The target is glyceraldehyde 3-phosphate phosphatase from the DPANN group.

Target sequence: MIKAIIFDLDNTIVDFWKMKTMSIEAAVSAMIDAGLQMNHAEATAKLFRIYKVLGYEYYQIFEEFLKKEIGKIDYKMLANAIVAYRRVRDSFLEPYPGVLRTLLELKQKGLKLGILTDASRLNAWIRLTTMKLDDFFDVVVTFDDTKRIKPHKFTFDKVLKELKVEASEVLMVGDNIDRDILGASKLGMKTCFAKYGHDSNNLKTKNKIKADYDILRFEDILTLI

Starting binder: SERLTDEEKAEVLEKLKEVLAQKGRAGPEFSNEARDLSQSDDLDGMASLARRIAEAAGMELDAEFVEILTAGVGFTDEEKDLIRRLLAQ

Here is the predicted structure of the unmutated complex.
């Protein structure tokens, strides 16, 4: 019997890739409007190349870009980038349709709810708080709790221990086959592939493992319990 | 490119461990490997990882890549040159 549901955060509860893309594009537009002499597509591509080396949560992305491309940090450009980025980010930090209602129904059924995310502690809590979901989860396990990312076993062990449940009592819901589904399946969890989040993901799937369930909308989880 | 001496290898080893220990370095697909390498003395593994990071990012193994890879960690220009030479091997 399922006693707990563990969710990935990014691209399962919120469209992270859309939020990141729209935010970077807005920041680039703001820098160009502030005097950056570069084509929008070129600047955007250069920023994402830096992200590929430093990770998509690197906090000084615009400083590194400006130092590299114009030889200095122009603070008018930097400030315009940051302000535009944050405004658009906050606009796109909204959960997928049906998330809030579904989580309320799951809590009413007495299920324990957990987050297992590769995001940093601060960024995960900022996203949850911005979406007004910061009171819905019994446990939130982030990168800073384990220093590992999925599918590393320790990340799953940590969330199981914190929830005080056995792997066989858990439904894992995530959008990444190679990380969420593979990692959970190896520990004997039931697995649910959030296909709606995977289709926006830029990462190629390497493993052919199939989840126990596929869902096209977050609320479809209610049909599985 | 010139091979690093044993002393030069020892010099860059600890700095590369520091780079790889930081959250987000190496990008998401390499993060667990980077963490493991940061707790080892496997300089050849670190160099191999850095080359794969550059390839995944569509970057050449040049001064630009090394500058980005080492961002936010207090590397001297000499240390960055050692890393560039290591990656060129």
């Amino acid at each position: 019997m399922i006693k707990a549901i563990i969710f990935d955060l990014d691209n399962t509860i919120v469209d992270f890739w859309k939020m990141k893309t729209m935010s970077i594009e807005a920041a680039v537009s703001a820098m160009i409007d502030a005097g950056l002499q570069m084509n929008h597509a070129e600047a955007t591509a250069k920023l994402f190349r830096i992200y590929k080396v430093l990770g998509y949560e690197y906090y000084q992305i615009f400083e590194e870009f400006l130092k590299k491309e114009i030889g200095k940090i122009d603070y008018k450009m930097l400030a315009n980038a940051i302000v535009a980025y944050r405004r658009v980010r906050d606009s796109f930090l909204e959960p997928y349709p049906g998330v809030l209602r579904t989580l309320l129904e799951l809590k009413q059924k007495g299920l324990k709810l957990g987050i297992l995310t590769d995001a940093s502690r601060l960024n995960a809590w900022i996203r949850l708080t911005t979406m007004k979901l910061d009171d819905f989860f019994d446990v939130v396990v982030t990168f800073d709790d384990t220093k590992r990312i999925k599918p590393h076993k320790f990340t799953f062990d940590k969330v199981l221990k914190e929830l005080k449940v056995e792997a066989s009592e858990v439904l894992m819901v995530g959008d990444n086959i190679d990380r969420d589904i593979l990692g959970a399946s190896k520990l004997g969890m039931k697995t649910c592939f959030a296909k709606y989040g995977h289709d926006s993901n830029n990462l190629k799937t390497k493993n052919k493992i199939k989840a126990d369930y596929d869902i096209l909308r977050f609320e479809d989880i209610l049909t599985l319990i | 490119s010139e091979r690093l001496t044993d002393e030069e290898k020892a010099e860059v080893l600890e700095k590369l461990k520091e780079v790889l220990a930081q959250k987000g370095r190496a990008g998401p697909e390499f993060s667990n490997e980077a963490r493991d390498l940061s707790q080892s003395d496997d300089l050849d593994g670190m160099a191999s990882l850095a080359r794969r990071i550059a390839e995944a990012a569509g970057m050449e193994l040049d001064a630009e890549f090394v500058e980005i890879l080492t961002a936010g960690v207090g590397f001297t220009d000499e240390e960055k040159d050692l890393i560039r030479r290591l990656l060129a091997q």

All structures and binding changes described here come from a computational model, and none has been measured.

## Step 1: Positions 32 and 71

The binder changes asparagine 32 to aspartate and alanine 71 to phenylalanine. Asn32, in helix 2, hydrogen-bonds to the backbone of target Ile149 and rests against target His152. Ala71, in a loop, touches target Glu64.

Predicted affinity is much lower, and the model cannot place the variant with confidence. Aspartate lacks the amide's hydrogen-bond donor and phenylalanine adds considerable bulk, so either could be responsible. The starting binder remains the working design.

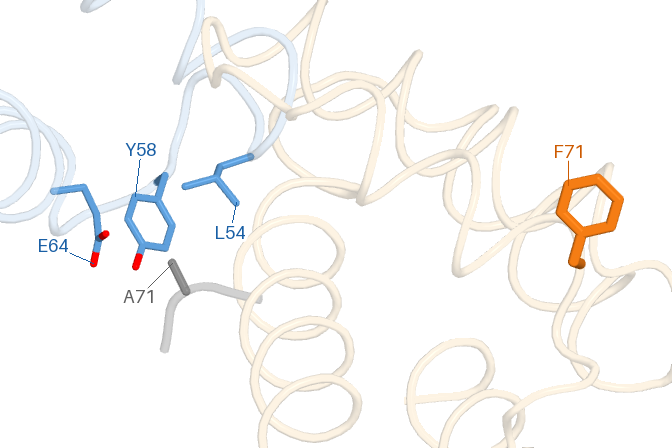
Alanine 71 to phenylalanine, overlaid on the earlier pose near target Leu54, Tyr58 and Glu64, with the old side chain gray, the new one orange and target residues blue. These views use one predicted model apiece and draw its polar contacts as dashes; only those that persist from model to model count as bonds in the text.

## Step 2: Positions 18 and 22

In the binder's helix 1, this step changes glutamate 18 to arginine and glutamine 22 to arginine. Neither original residue has a lasting contact with the target.

The variant is superior by the score and becomes the working design. Arg22 lies against target Tyr58, a plausible source of the gain because arginine pairs well with aromatic rings, while Arg18 finds no steady partner. The binder also shifts: its Lys23 and Ala26 gain hydrogen bonds to the target backbone, and contacts with target Leu54, Gly55 and Phe143 are lost. The credit cannot be divided between the two changes.

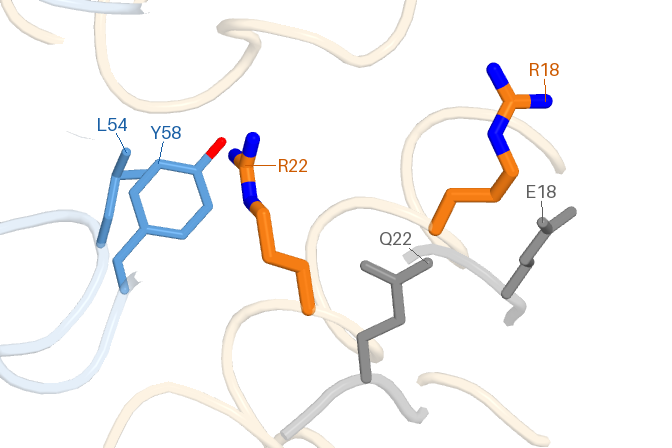
Glutamine 22 to arginine and glutamate 18 to arginine, with target Leu54 and Tyr58.

## Step 3: Positions 29, 36, 59 and 68

The binder changes are glutamate 29 to methionine, aspartate 36 to glutamine, methionine 59 to tryptophan and isoleucine 68 to leucine. Glu29 grazes target Arg179, and Met59 grazes target Arg49 and Val53. Asp36 forms a salt bridge with target Arg148, while Ile68, in helix 4, sits against target Ile50, Val53, Leu54 and Lys68.

This combination is far inferior by the score and is dropped. No reliable pose emerges, but removing a salt bridge while reshaping a hydrophobic contact may explain the loss.

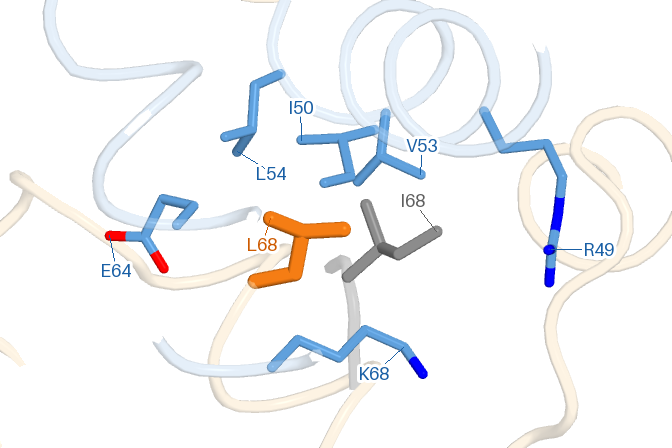
Isoleucine 68 to leucine, with target Arg49, Ile50, Val53, Leu54, Glu64 and Lys68.

## Step 4: Positions 24, 28, 59 and 64

Next the binder changes glycine 24 to alanine, proline 28 to aspartate, methionine 59 to glutamate and glutamate 64 to aspartate. Gly24 brushes target Phe143, Pro28 contacts target Asp118 and Arg179, and Met59 brushes target Arg49 and Val53. The binder's Glu64 forms salt bridges with target Arg49 and Lys68.

Predicted affinity is higher, and all four changes enter the working design. Glu59 now lies along target Arg49 and forms a salt bridge with it, while Asp64 keeps the bridge to target Lys68. Ala24 and Asp28 make only glancing contacts. The backbone of binder Gly27 gains a hydrogen bond to target Arg179, although binder Ala26 loses its backbone bonds. An extra acid beside the target's basic residues probably helps, but its effect is not isolated.

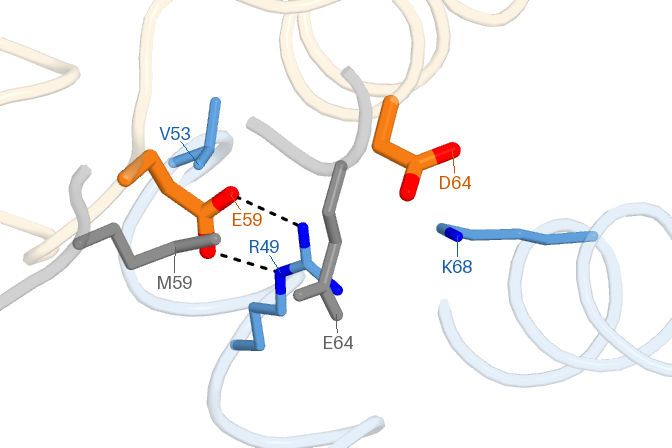
Glutamate 64 to aspartate and methionine 59 to glutamate, with target Arg49, Val53 and Lys68.

## Step 5: Positions 24 and 32

This step changes the binder's alanine 24 to tryptophan and asparagine 32 to tryptophan. Ala24 only skims target Phe143, whereas Asn32 hydrogen-bonds with target Arg148 and Ile149 and touches target His152.

Predicted affinity falls sharply, so neither change is kept. Trp24 has no stable contact, and Trp32 touches only target Lys147. Neighboring contacts with target Phe143, Ile149 and Arg179 also disappear, which suggests that the large rings disrupt a close polar fit.

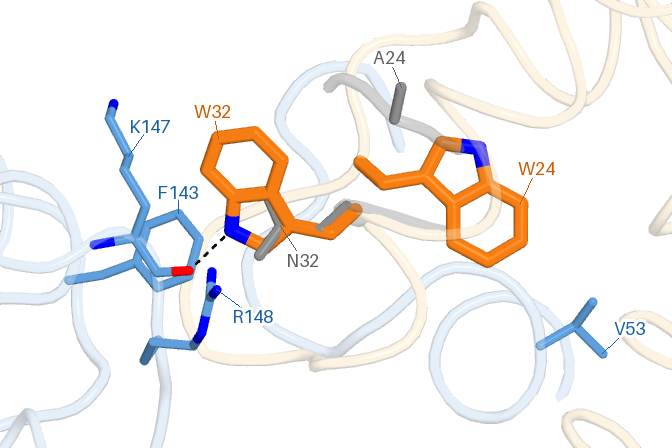
Asparagine 32 to tryptophan and alanine 24 to tryptophan, with the old binder overlaid on the new pose near target Val53, Phe143, Lys147 and Arg148.

## Step 6: Positions 29, 32, 35 and 68

The binder changes glutamate 29 to asparagine, asparagine 32 to leucine, arginine 35 to asparagine and isoleucine 68 to arginine. Glu29 at this point pairs with target Lys206, and Asn32 bonds to the backbone of target Ile149. Arg35 lies against target Lys147 and Arg148, and Ile68 covers target Ile50, Val53 and Leu54.

By the score the variant is greatly inferior, and the working design stands. Its pose is uncertain. Leucine cannot replace asparagine's side-chain hydrogen bond, and Arg68 would bring a charge to a hydrophobic patch, so there are several possible causes.

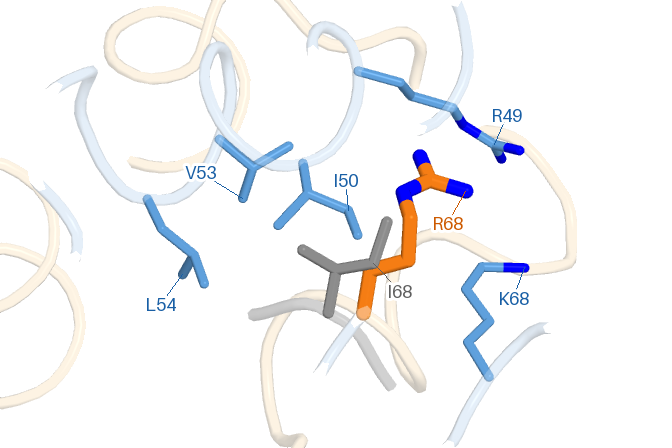
Isoleucine 68 to arginine, overlaid on the earlier pose near target Arg49, Ile50, Val53, Leu54 and Lys68.

## Step 7: Positions 24 and 57

Here the binder changes alanine 24 to isoleucine and alanine 57 to phenylalanine. Ala24 lightly contacts target Phe143, and Ala57, in helix 3, meets target Lys52.

The pair gives much lower predicted affinity and is discarded. The model settles on no dependable pose, perhaps because one or both sites lack room for a larger side chain.

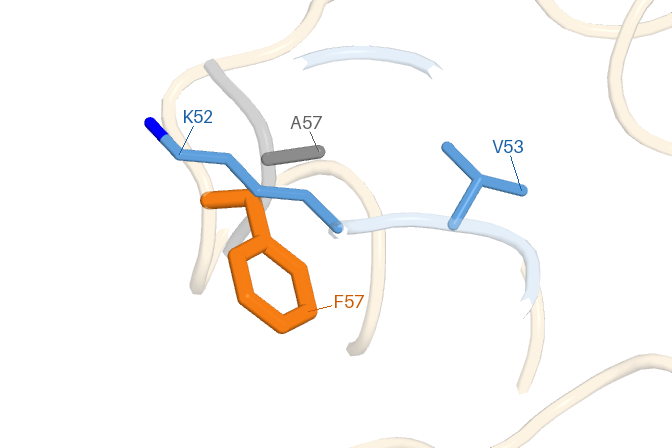
Alanine 57 to phenylalanine, with target Lys52 and Val53.

## Step 8: Positions 35 and 77

The binder changes are arginine 35 to tyrosine and aspartate 77 to alanine. Arg35 rests on target Lys147 and Arg148, close to the latter's positive charge. Asp77, in helix 5, has no regular contact with the target.

Predicted affinity rises, making this the working design. Tyr35 covers the same two target residues with an uncharged ring, while Ala77 still has no partner. The likeliest explanation is that tyrosine preserves the packing and removes the repulsion, though it is not tested alone.

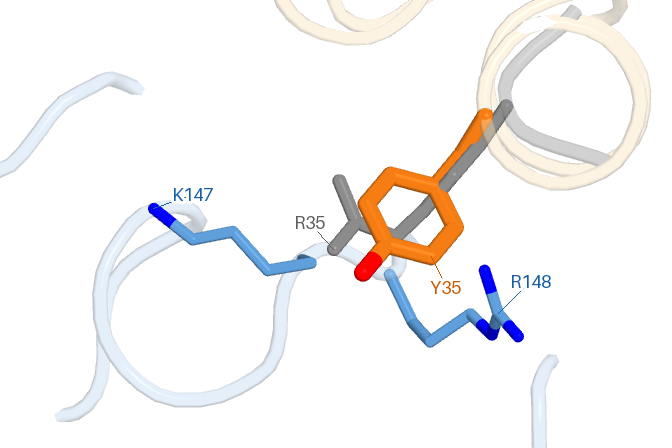
Arginine 35 to tyrosine, with target Lys147 and Arg148.

## Step 9: Positions 27, 28, 35 and 36

This step changes the binder's glycine 27 to alanine, aspartate 28 to glutamate, tyrosine 35 to histidine and aspartate 36 to phenylalanine. Gly27 bonds through its backbone to target Arg179, and Asp28 grazes target Ile149 and Arg179. Tyr35 covers target Lys147 and Arg148, and Asp36 pairs with that arginine.

The result is markedly inferior by the score and is set aside. No pose is trustworthy, but phenylalanine cannot keep the salt bridge, and the loop may need glycine's flexibility.

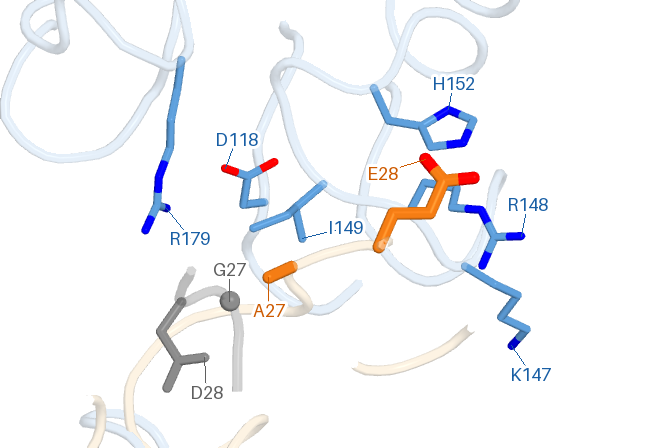
Aspartate 28 to glutamate and glycine 27 to alanine, overlaid on the earlier pose near target Asp118, Lys147, Arg148, Ile149, His152 and Arg179.

## Step 10: Positions 25 and 71

The binder changes arginine 25 to valine and alanine 71 to glutamate. Arg25, in helix 1, lies on target Phe143 and forms a salt bridge with target Asp144, despite the nearby positive charge of target Lys147. Ala71 touches target Glu64.

Predicted affinity is far lower, and the working design is retained. Val25 still reaches Phe143 but loses the bridge. Glu71 gains a bridge to target Lys67 while pressing against the like charge of target Glu64. The lost pairing and new repulsion probably outweigh that gain.

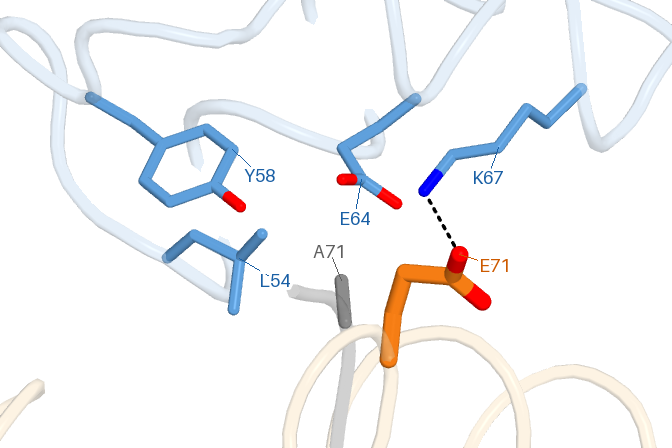
Alanine 71 to glutamate, with target Leu54, Tyr58, Glu64 and Lys67.

## Step 11: Positions 65 and 67

In the binder's helix 4, the changes are phenylalanine 65 to tyrosine and glutamate 67 to alanine. Phe65 sits against target Val53, and Glu67 makes no persistent contact.

Predicted affinity is essentially unchanged, and the variant is not adopted. Tyr65 keeps the contact with Val53, and Ala67 adds none. The ring seems to do the work, with little effect from the added hydroxyl.

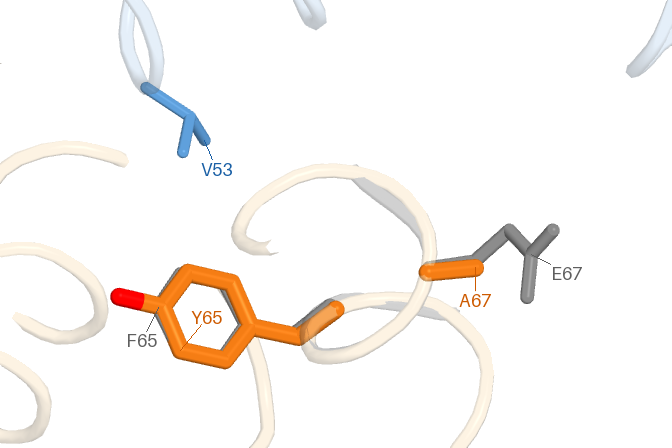
Phenylalanine 65 to tyrosine and glutamate 67 to alanine, with target Val53.

## Step 12: Positions 36, 56, 59 and 71

The binder changes aspartate 36 to tryptophan, alanine 56 to arginine, glutamate 59 to tyrosine and alanine 71 to lysine. Asp36 and Glu59 form salt bridges with target Arg148 and Arg49, respectively. Ala56 has no steady partner, and Ala71 meets target Glu64.

The score rates this variant far inferior, so it is dropped. Trp36 loses steady contact, Arg56 grazes target Lys52, and Tyr59 lies on target Arg49 and Val53 without a charge pair. Lys71 pairs with target Glu64 but approaches the positive target Lys67. The pose shifts, adding a few contacts but separating binder Arg22 from target Tyr58 and binder Arg25 from target Asp144. Losing several salt bridges is the likely cost.

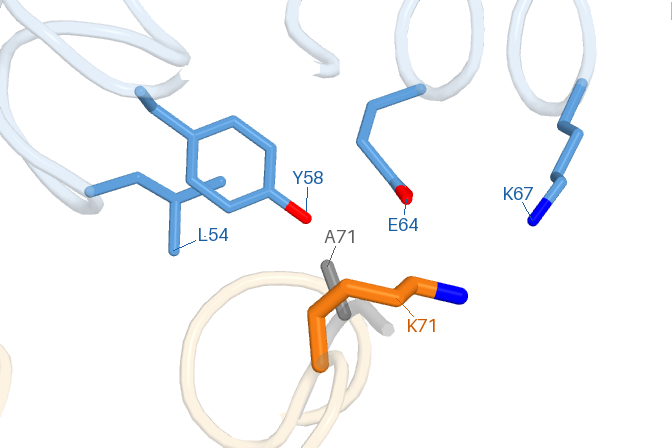
Alanine 71 to lysine, with target Leu54, Tyr58, Glu64 and Lys67.

## Step 13: Positions 28 and 68

This step changes the binder's aspartate 28 to tryptophan and isoleucine 68 to tryptophan. Asp28 brushes target Ile149 and Arg179, while Ile68 fits against target Ile50, Val53 and Leu54.

Predicted affinity drops steeply, and both changes are left behind. In a shifted pose, Trp68 touches only Leu54, and Trp28 also contacts Leu54 and bonds to the backbone of Val53. Helix 1 gains a bond to the Leu54 backbone but loses contacts with target Val53, Tyr58 and Phe143. The added bulk appears to displace the binder.

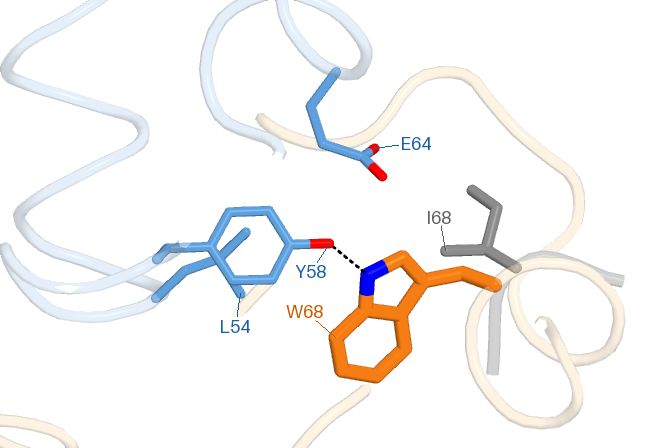
Isoleucine 68 to tryptophan, with the old binder overlaid on the new pose near target Leu54, Tyr58 and Glu64.

## Step 14: Positions 25 and 56

The binder changes are arginine 25 to valine and alanine 56 to phenylalanine. Arg25 contacts target Phe143 and pairs with target Asp144, while Ala56 has no lasting contact.

The variant is inferior by the score, leaving the working design in place. Val25 again keeps only Phe143. Phe56 reaches target Lys52, but binder Glu59 and Asp64 each lose a contact with target Arg49. Because step 10 shares Val25 and has a larger loss, Glu71 appears more costly than Phe56.

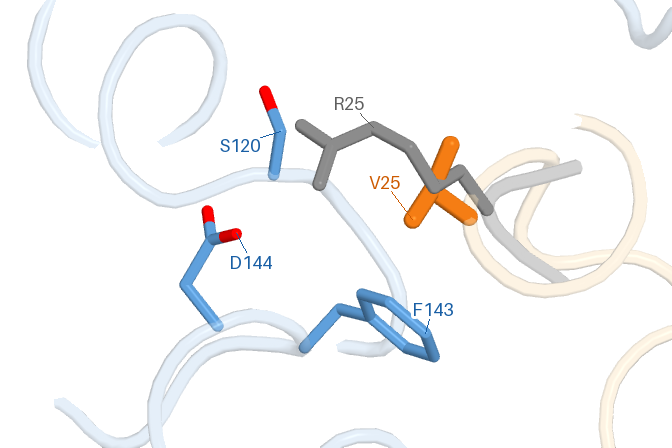
Arginine 25 to valine, with target Ser120, Phe143 and Asp144.

## Step 15: Positions 26, 27, 68 and 71

Here the binder changes alanine 26 to valine, glycine 27 to tyrosine, isoleucine 68 to valine and alanine 71 to asparagine. Ala26 skims target Leu54 and Gly55, and Gly27 bonds to target Arg179. Ile68 contacts target Ile50, Val53 and Leu54, and Ala71 touches target Glu64.

Predicted affinity is much lower, and nothing is carried forward. The model cannot position this variant reliably. Tyrosine may distort the loop and valine may cover less of the hydrophobic patch, but the cause is unresolved.

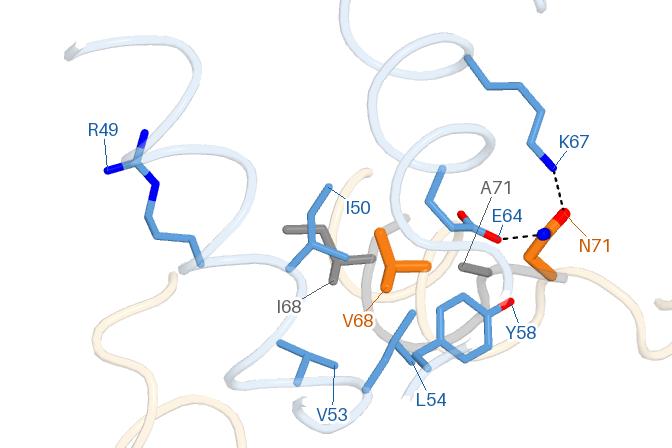
Isoleucine 68 to valine and alanine 71 to asparagine, with target Arg49, Ile50, Val53, Leu54, Tyr58, Glu64 and Lys67.

## Step 16: Positions 25 and 26

The binder changes arginine 25 to tyrosine and alanine 26 to leucine. Arg25 engages target Phe143 and Asp144, and Ala26 lightly touches target Leu54 and Gly55.

Predicted affinity is lower, so the working design stays. Tyr25 contacts target Ser120, Phe143 and Asp144 and hydrogen-bonds to the aspartate, while Leu26 reaches target Gly55, Glu57 and Tyr58. The wider contact apparently fails to make up for the lost salt bridge.

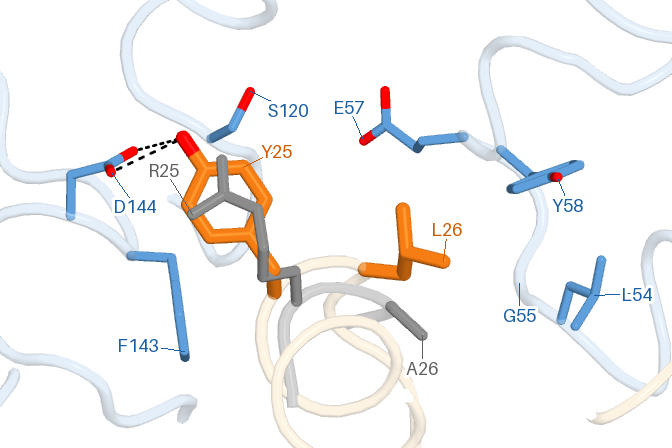
Arginine 25 to tyrosine and alanine 26 to leucine, with target Leu54, Gly55, Glu57, Tyr58, Ser120, Phe143 and Asp144.

## What the predictions favor

The best design combines the changes from steps 2, 4 and 8. Its predicted affinity is much higher than the starting binder's, and its interface is modelled with confidence.

Final binder: SERLTDEEKAEVLEKLKRVLARKARAGDEFSNEAYDLSQSDDLDGMASLARRIAEAAGEELDADFVEILTAGVGFTAEEKDLIRRLLAQ

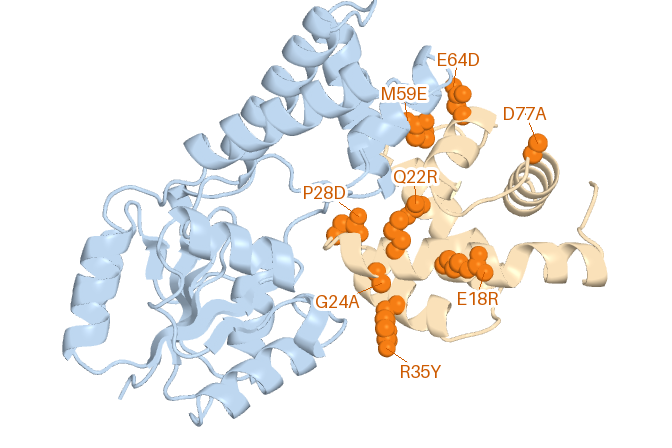
The final complex, with the target pale blue, the binder pale orange and side chains that differ from the start as orange spheres.

The predictions favor hydrophobic cover for target Ile50, Val53 and Leu54, centered on binder Ile68. The binder's Ile53 and an aromatic ring at position 65 add packing against Val53. Beside this patch, acids at binder positions 59 and 64 suit target Arg49 and Lys68.

Around target residues 147 to 152, the favored binder residues are Ser31 against Ile149, Asn32 for its backbone hydrogen bond, an uncharged Tyr35 over Lys147 and Arg148, and Asp36 paired with Arg148. In helix 1, Arg22 meets target Tyr58, Lys23 bonds to the backbone of target Val53, and Arg25 combines packing on target Phe143 with a salt bridge to target Asp144.

Small side chains are favored at binder positions 24, 27, 57 and 71. The predictions argue against adding bulk there, giving up salt bridges for more packing, placing like charges together, or replacing Asn32 or Ile68. Since every step combines changes, these preferences for individual positions remain inferences.